Mutations in a nanobody designed against a BIG2 domain-containing protein

The site on this target, a BIG2 domain-containing protein from an Armatimonadota bacterium, mixed acidic and basic side chains with exposed hydrophobic ones. A binder had to cover the nonpolar patches while accommodating the charges beside them. All structures and binding effects reported here were computed; none came from measurements.

Target, possibly a single domain of the protein: MSETQYWDVFPKSIKVSKVAYPVSVSLTLRGTPRGTVIFESANTGVATVSAEGVVSLGTTLGGSEITVYDSDDRDSVRFVRVEVVEYGKSDIQVS

Starting nanobody: EVQLVESGGGLVQTGGSLRLSCTASGSISSFDIMGWYRQVPGTQYELVAGIGFGDYKFYEDSVKGRFTISRDNAKNTLYLQMNSLKPEDTGMYYCAGARRSENKMSWGQGTQVTVSS

Numbering runs sequentially along each chain and follows no antibody scheme. In the starting model, the binder's CDR3 loop paired backbone to backbone with target Asp75 and Val77. CDR1 and CDR3 both met target Phe79, CDR2 reached Ala42, Asn43 and Glu65, and the framework lay against Glu40 and Arg74. Each mutant was made from, and compared with, the best design so far, called the working design. Mutations always refer to the binder.

1. Y56S+K57F changed CDR2, where Tyr56 lay against target Asn43 and Gly63 and hydrogen-bonded to the Gly63 backbone; Lys57 had no steady contact. The mutant was predicted to bind worse and was dropped. It could not be placed reliably on the target. Serine may have been too short to replace the tyrosine, although the new phenylalanine could also have contributed.

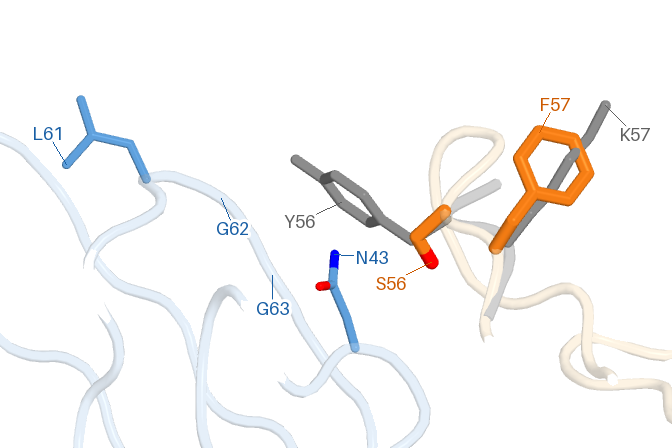
Y56S+K57F near target Asn43 and Gly63, with old side chains gray, new ones orange and target residues blue. Only one of the repeated predictions is pictured each time, with dashes for its possible hydrogen bonds; the text follows the consensus of the predictions, so the two can differ.

2. I33Q+N103V replaced CDR1 Ile33, which rested on target Glu65 and Phe79, and CDR3 Asn103, which paired with the Val77 backbone and touched Arg78. The change decreased predicted affinity, and no dependable binding mode emerged. Polar glutamine plausibly made a poorer partner for Phe79, but the valine's effect could not be separated.

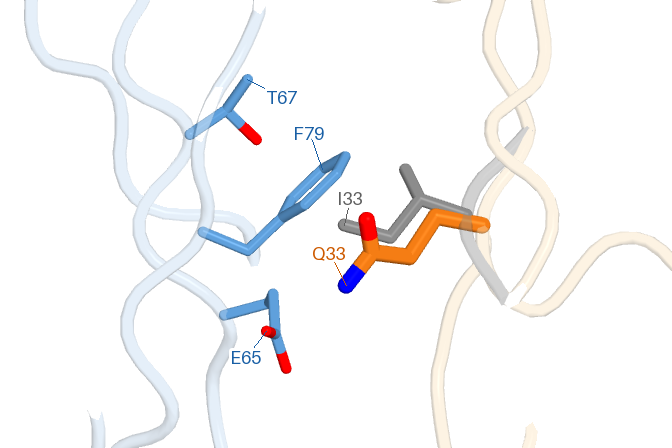
I33Q, overlaid on the earlier pose, near target Glu65 and Phe79.

3. F58N+E102D altered CDR2 Phe58, which covered target Ala42, and CDR3 Glu102, which had no lasting contact. The mutant gained predicted affinity and became the working design. Asn58 hydrogen-bonded to the target's Ser41 backbone, while Asp102 remained unengaged. Binder Tyr37 also gained a hydrogen bond to target Tyr69, and binder Phe53 left Arg81. A small amide probably suited the exposed backbone better than a ring, though neither mutation was tested alone.

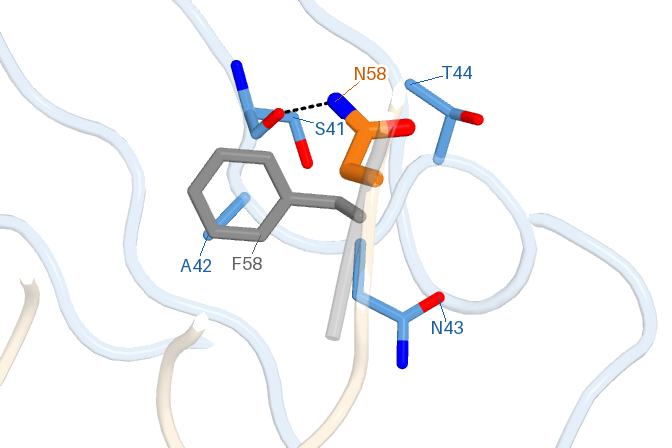
F58N beside target Ser41, Ala42 and Asn43.

4. R100T+M105R changed CDR3. Arg100 formed a salt bridge with target Glu65, bonded to the Lys12 backbone and touched Phe79, but sat close to the like-charged Arg81. Met105 lay across target Tyr69, Asp75 and Val77 and paired with the Asp75 backbone. The mutant's modelled hold was far firmer, and it became the working design. Thr100 nestled against Glu65 and Phe79. Arg105 kept the methionine's contacts and added a hydrogen bond to the Arg74 backbone, while binder Tyr37 switched its hydrogen bond from Tyr69 to Glu40. Relief of repulsion and the added backbone bond may together have outweighed the lost salt bridge.

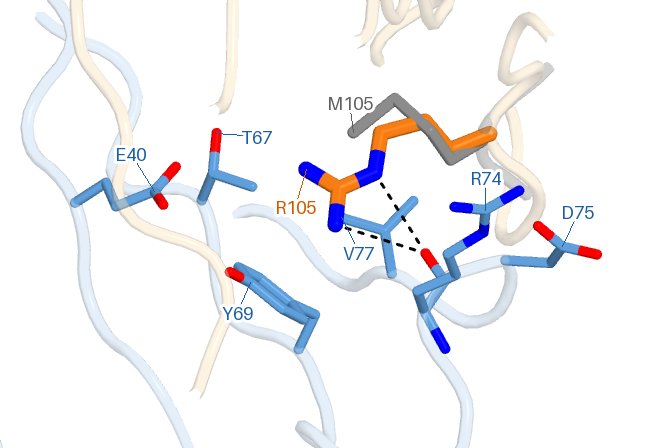
M105R among target Tyr69, Arg74, Asp75 and Val77.

5. D102E+N103G replaced Asp102, which only grazed target Val77 and Phe79, and Asn103, which paired with Val77 and touched Arg78. These mutations were expected to leave affinity about intact and were not kept. Glu102 stayed peripheral, and Gly103 retained the Val77 bond without the Arg78 contact. Position 103 therefore appeared to work mainly through its backbone.

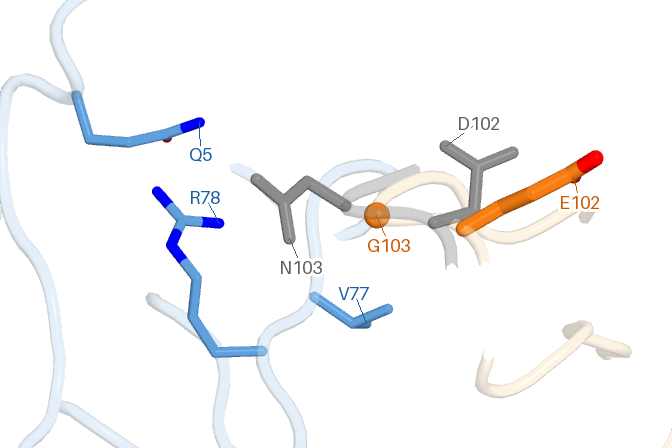
D102E+N103G near target Gln5, Val77 and Arg78.

6. N103D+R105N altered both CDR3 residues that paired with the target backbone: Asn103 at Val77, and Arg105 at Asp75, whose side chain also reached Tyr69, Val77 and Arg74. Predicted binding got far worse, and the complex could not be modelled with confidence. Asparagine at 105 probably lacked the length to span that surface, although the added negative charge at 103 was also a candidate.

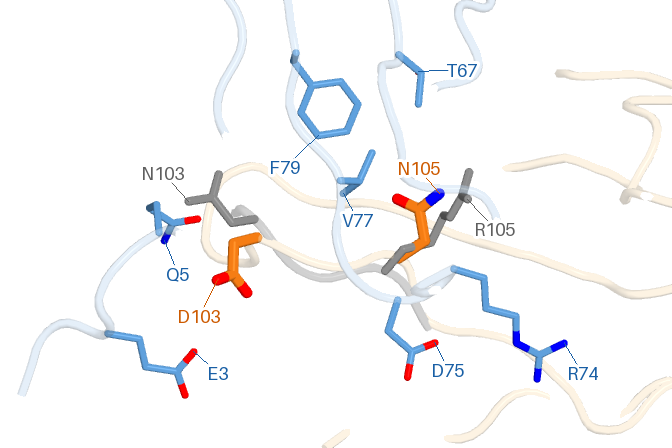
N103D+R105N, overlaid on the earlier pose, near target Gln5, Arg74, Asp75 and Val77.

7. I33H+R105V replaced Ile33, against target Glu65 and Phe79, and Arg105, across Tyr69, Asp75 and Val77. The mutant was predicted to bind far worse and was dropped. Its position on the target was uncertain. Valine offered neither arginine's reach nor its side-chain hydrogen bonding, and histidine put a polar ring beside Phe79; either could have been costly.

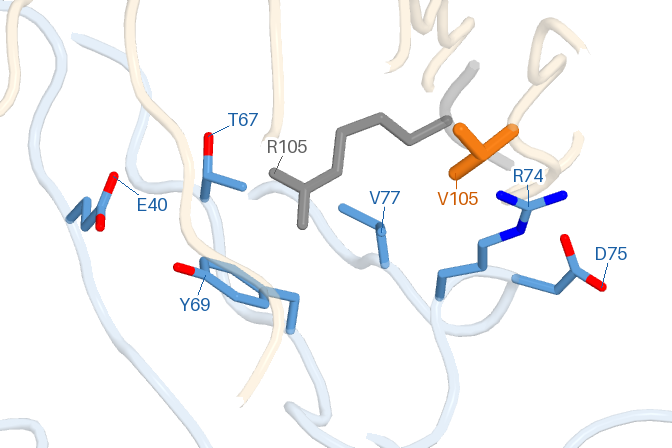
R105V near target Tyr69, Arg74, Asp75 and Val77.

8. R99Y+R105I changed CDR3 Arg99, which brushed target Phe79, and Arg105, with its broad contact and its bond to the Arg74 backbone. The change lowered predicted affinity. Tyr99 remained marginal. Ile105 touched Asp75 and Val77 but lost Tyr69 and both hydrogen bonds, and binder Asn103 no longer paired with Val77, despite new framework contacts with Tyr69 and Arg74. A side chain branched near the backbone seemed less suited here than the long, flexible methionine or arginine.

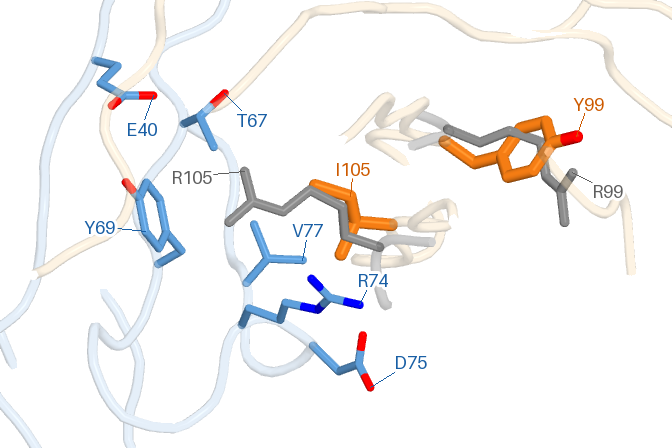
R99Y+R105I, with target Tyr69, Arg74, Asp75 and Val77.

9. D102G+K104L replaced peripheral CDR3 residues: Asp102 skimmed target Val77 and Phe79, and Lys104 skimmed Asp75 and Val77. The mutant gained predicted affinity and became the working design. Neither new residue made appreciable contact, but the backbone of binder Asn103 gained a hydrogen bond to target Arg78, and framework Tyr94 met Arg74. The benefit was probably indirect, perhaps because the altered neighbours let the loop settle more closely.

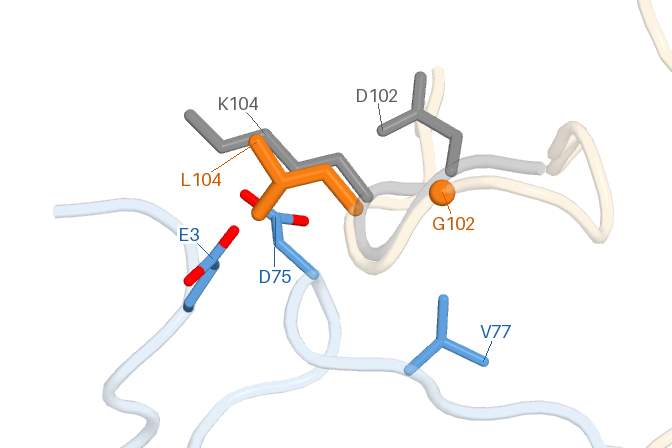
D102G+K104L near target Glu3, Asp75 and Val77.

10. A98L+G102R enlarged CDR3 Ala98, which sat on target Phe79, and Gly102, at the fringe of Val77 and Phe79. The modelled hold was looser than the working design's. Leu98 still met Phe79 and Arg102 added little. Binder Ile33 lost Phe79, and the Asn103–Arg78 and Tyr94–Arg74 contacts disappeared, although CDR2 gained hydrogen bonds to target Thr44 and Gly45. Leucine may have crowded Ile33, or losing glycine may have reshaped the loop.

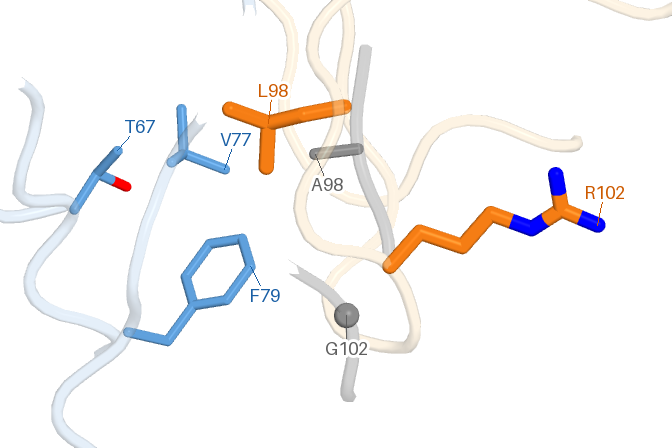
A98L+G102R near target Thr67, Val77 and Phe79.

11. Y56Q+N103D changed Tyr56, which now touched target Ala42 and hydrogen-bonded to Asn43, and Asn103, which bonded to Gln5, Val77 and Arg78. The mutations were expected to leave affinity about the same and were not kept. Gln56 retained only a packing contact with Asn43, Asp103 reproduced the asparagine's interactions, and binder Leu104 settled against target Asp75. The tolerance of aspartate suggested that R105N had been the main liability in mutant 6.

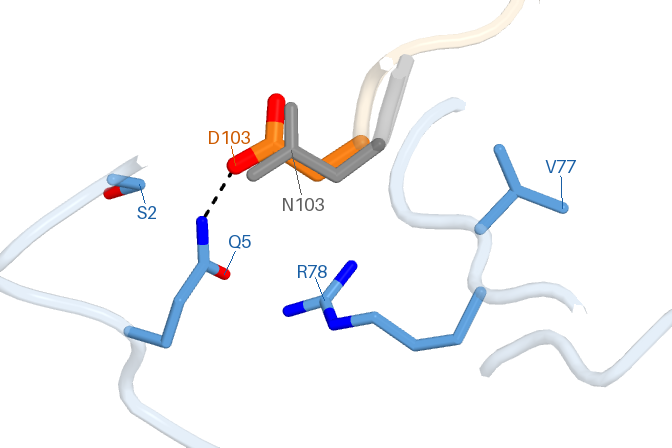
N103D beside target Gln5, Val77 and Arg78.

12. T100K+R105N replaced Thr100, against target Glu65 and Phe79, and Arg105, spanning Tyr69, Asp75 and Val77. Computed binding got far worse, with no well-defined arrangement of the two proteins. This resembled the earlier R105N mutant, and lysine also returned a positive charge to the neighbourhood of target Arg81. Both may have contributed.

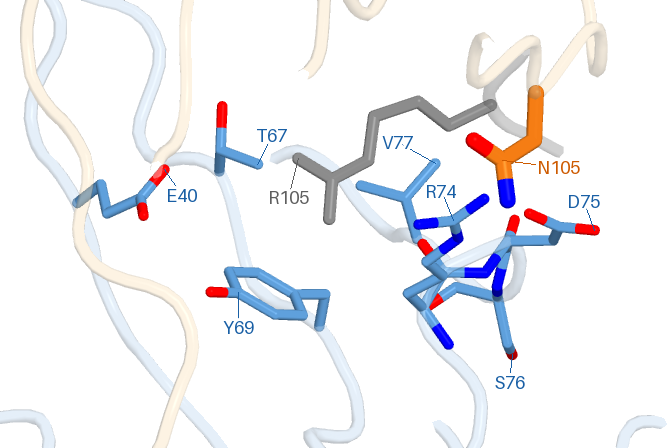
R105N, overlaid on the earlier pose, near target Tyr69, Arg74, Asp75 and Val77.

13. F53K+Y56S removed aromatic rings from CDR2: Phe53 lay against target Glu65, and Tyr56 against Ala42 and Asn43. The mutant was predicted to bind far worse and was dropped. The binder shifted, leaving Lys53 in faint contact with target Asp75 and Ser56 with Thr4 and Asp75. Lysine formed no salt bridge with Glu65. The rings may have helped orient the binder, although glutamine's tolerance at 56 implied that a ring was not essential there.

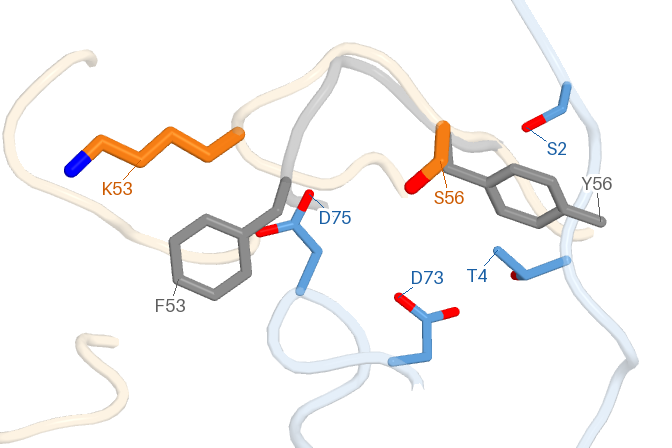
F53K+Y56S, with the old binder laid onto the new pose, near target Thr4 and Asp75.

14. N58P+N103S replaced Asn58, bonded to the target's Ser41 backbone and touching Ala42, and Asn103, bonded to Gln5, Val77 and Arg78. The change sharply decreased predicted affinity and left the binding geometry unresolved. Because position 103 had tolerated glycine and aspartate, proline was the likelier cause: it cannot donate a hydrogen bond and may have distorted CDR2.

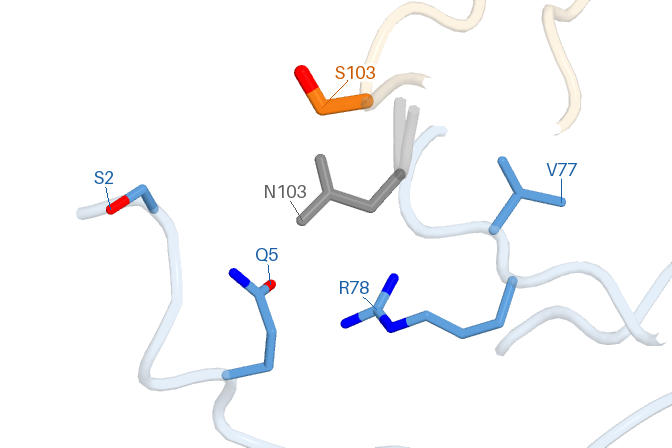
N103S, overlaid on the earlier pose, near target Gln5, Val77 and Arg78.

15. T100N+L104F changed Thr100, in contact with target Glu65 and Phe79, and Leu104, at the edge of Asp75 and Val77. The mutant lost predicted affinity. Asn100 hydrogen-bonded to Glu65 and kept Phe79, and Phe104 leaned on Asp75, but binder Asn103 lost its bond to Arg78. The new contacts may have come at the expense of the loop's fit.

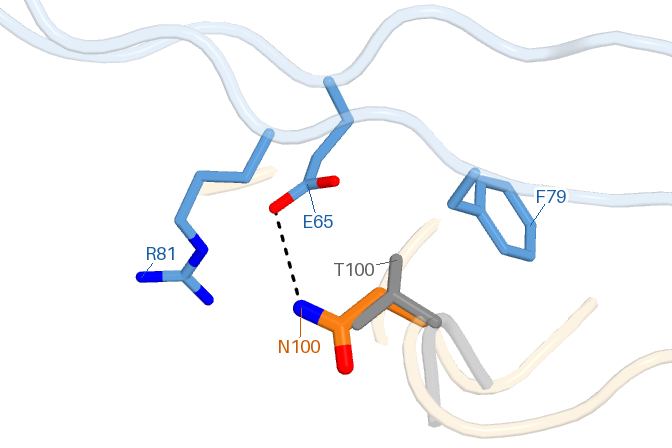
T100N beside target Glu65, Phe79 and Arg81.

16. N58F+T100R restored starting residues in place of Asn58, bonded to target Ser41, and Thr100, against Glu65 and Phe79. The modelled hold was far looser. Phe58 touched Ala42 without the hydrogen bond. Arg100 regained the Glu65 salt bridge but lay near Arg81 and no longer rested on Phe79. Arg105 was still present, so it apparently could not compensate for the lost bond and renewed repulsion.

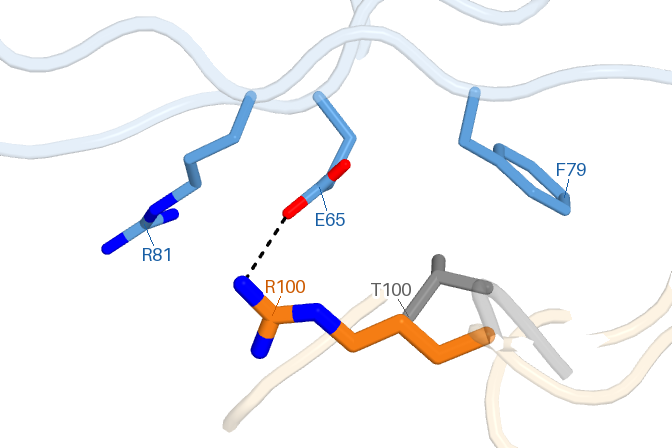
T100R beside target Glu65, Phe79 and Arg81.

17. F53L+A98P replaced Phe53, against target Glu65, and Ala98, against Phe79. The mutations were expected to lower affinity greatly, and no trustworthy complex was obtained. Proline may have disturbed the base of CDR3, and leucine offered less flat surface than phenylalanine; their shares remained unknown.

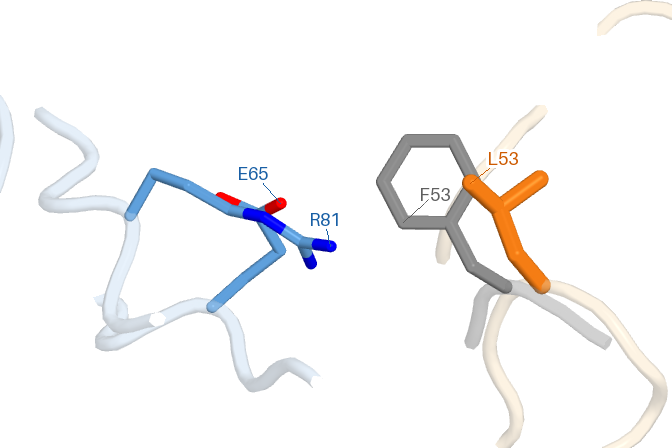
F53L, overlaid on the earlier pose, near target Glu65 and Arg81.

18. N58H+L104I altered Asn58, which engaged target Ser41 and Ala42, and Leu104, which lightly touched Asp75 and Val77. Predicted binding got far worse. The binder shifted, His58 kept Ala42 but not the Ser41 bond, Ile104 stayed marginal, and the Asn103–Arg78 bond was lost. Histidine, though polar, may have had the wrong shape to replace asparagine, and isoleucine's branching may have affected the loop.

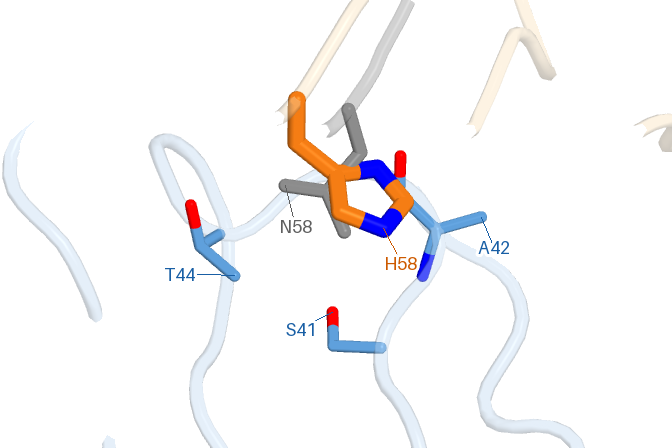
N58H beside target Ser41, Ala42 and Thr44.

19. Y56F+T100H changed Tyr56, touching target Ala42 and bonded to Asn43, and Thr100, against Glu65 and Phe79. The mutant was predicted to bind worse and was dropped. Phe56 touched Asn43 without bonding to it. His100 kept the threonine's contacts and hydrogen-bonded to Glu65, but the binder's Ala98, Asn103 and Tyr94 lost interactions with Phe79, Arg78 and Arg74, respectively. Since Gln56 had also lacked the Asn43 bond without evident cost, histidine's bulk was the more plausible cause.

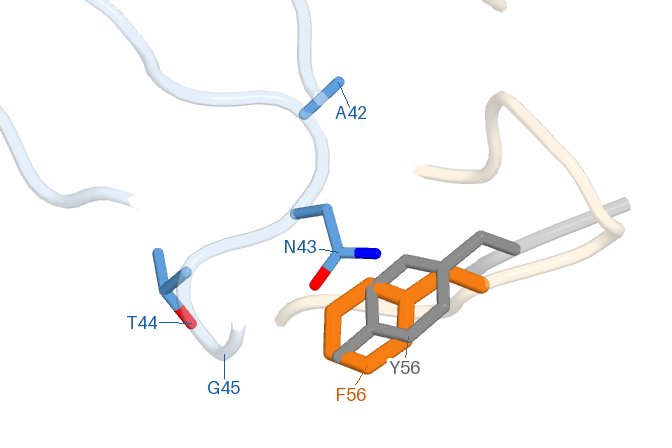
Y56F beside target Ala42, Asn43 and Thr44.

The best design overall was mutant 9, which differed from the start by F58N+R100T+E102G+K104L+M105R. It was predicted to bind far better than the starting nanobody, with moderate confidence in the modelled interface.

Final nanobody: EVQLVESGGGLVQTGGSLRLSCTASGSISSFDIMGWYRQVPGTQYELVAGIGFGDYKNYEDSVKGRFTISRDNAKNTLYLQMNSLKPEDTGMYYCAGARTSGNLRSWGQGTQVTVSS

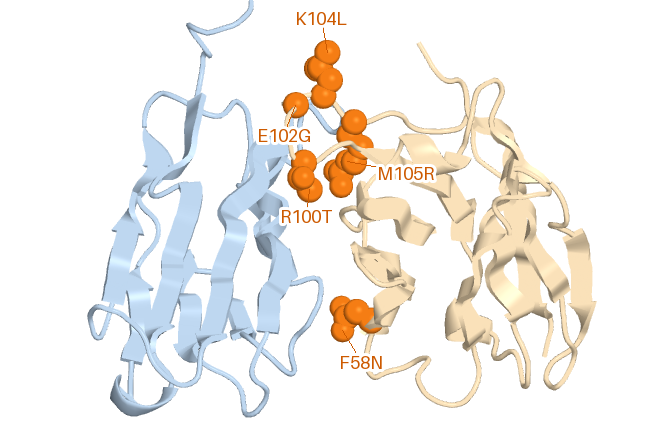
The final complex, with the target pale blue, the binder pale orange and side chains that differ from the start as orange spheres.

Because mutations came in pairs, the preferences at single positions remained inferences. The predictions favored a CDR3 that paired with the target backbone at Asp75 and Val77. Binder position 105 suited a long, unbranched side chain, with arginine covering target Tyr69 and Val77 while bonding to the Arg74 backbone; mutants with asparagine, valine or isoleucine there all fared worse. Position 103 contributed mainly its backbone and accepted asparagine, aspartate or glycine, and the preferred flanking pair was Gly102 with Leu104.

Around target Phe79 and Glu65, the predictions favored compact, uncharged residues at binder positions 33, 98 and 100, namely isoleucine, alanine and threonine, with Phe53 alongside. In CDR2 they favored asparagine at 58, bonding to the target's Ser41 backbone, and tyrosine or glutamine at 56 against Asn43. The unmutated framework residues Tyr37, Tyr45, Leu47, Tyr94 and Trp107 supplied largely aromatic cover for target Glu40, Tyr69 and Arg74. The predictions argued against positive charge at 100 near target Arg81, added bulk around Phe79, serine at 56, rings at 58, and proline at 58 or 98.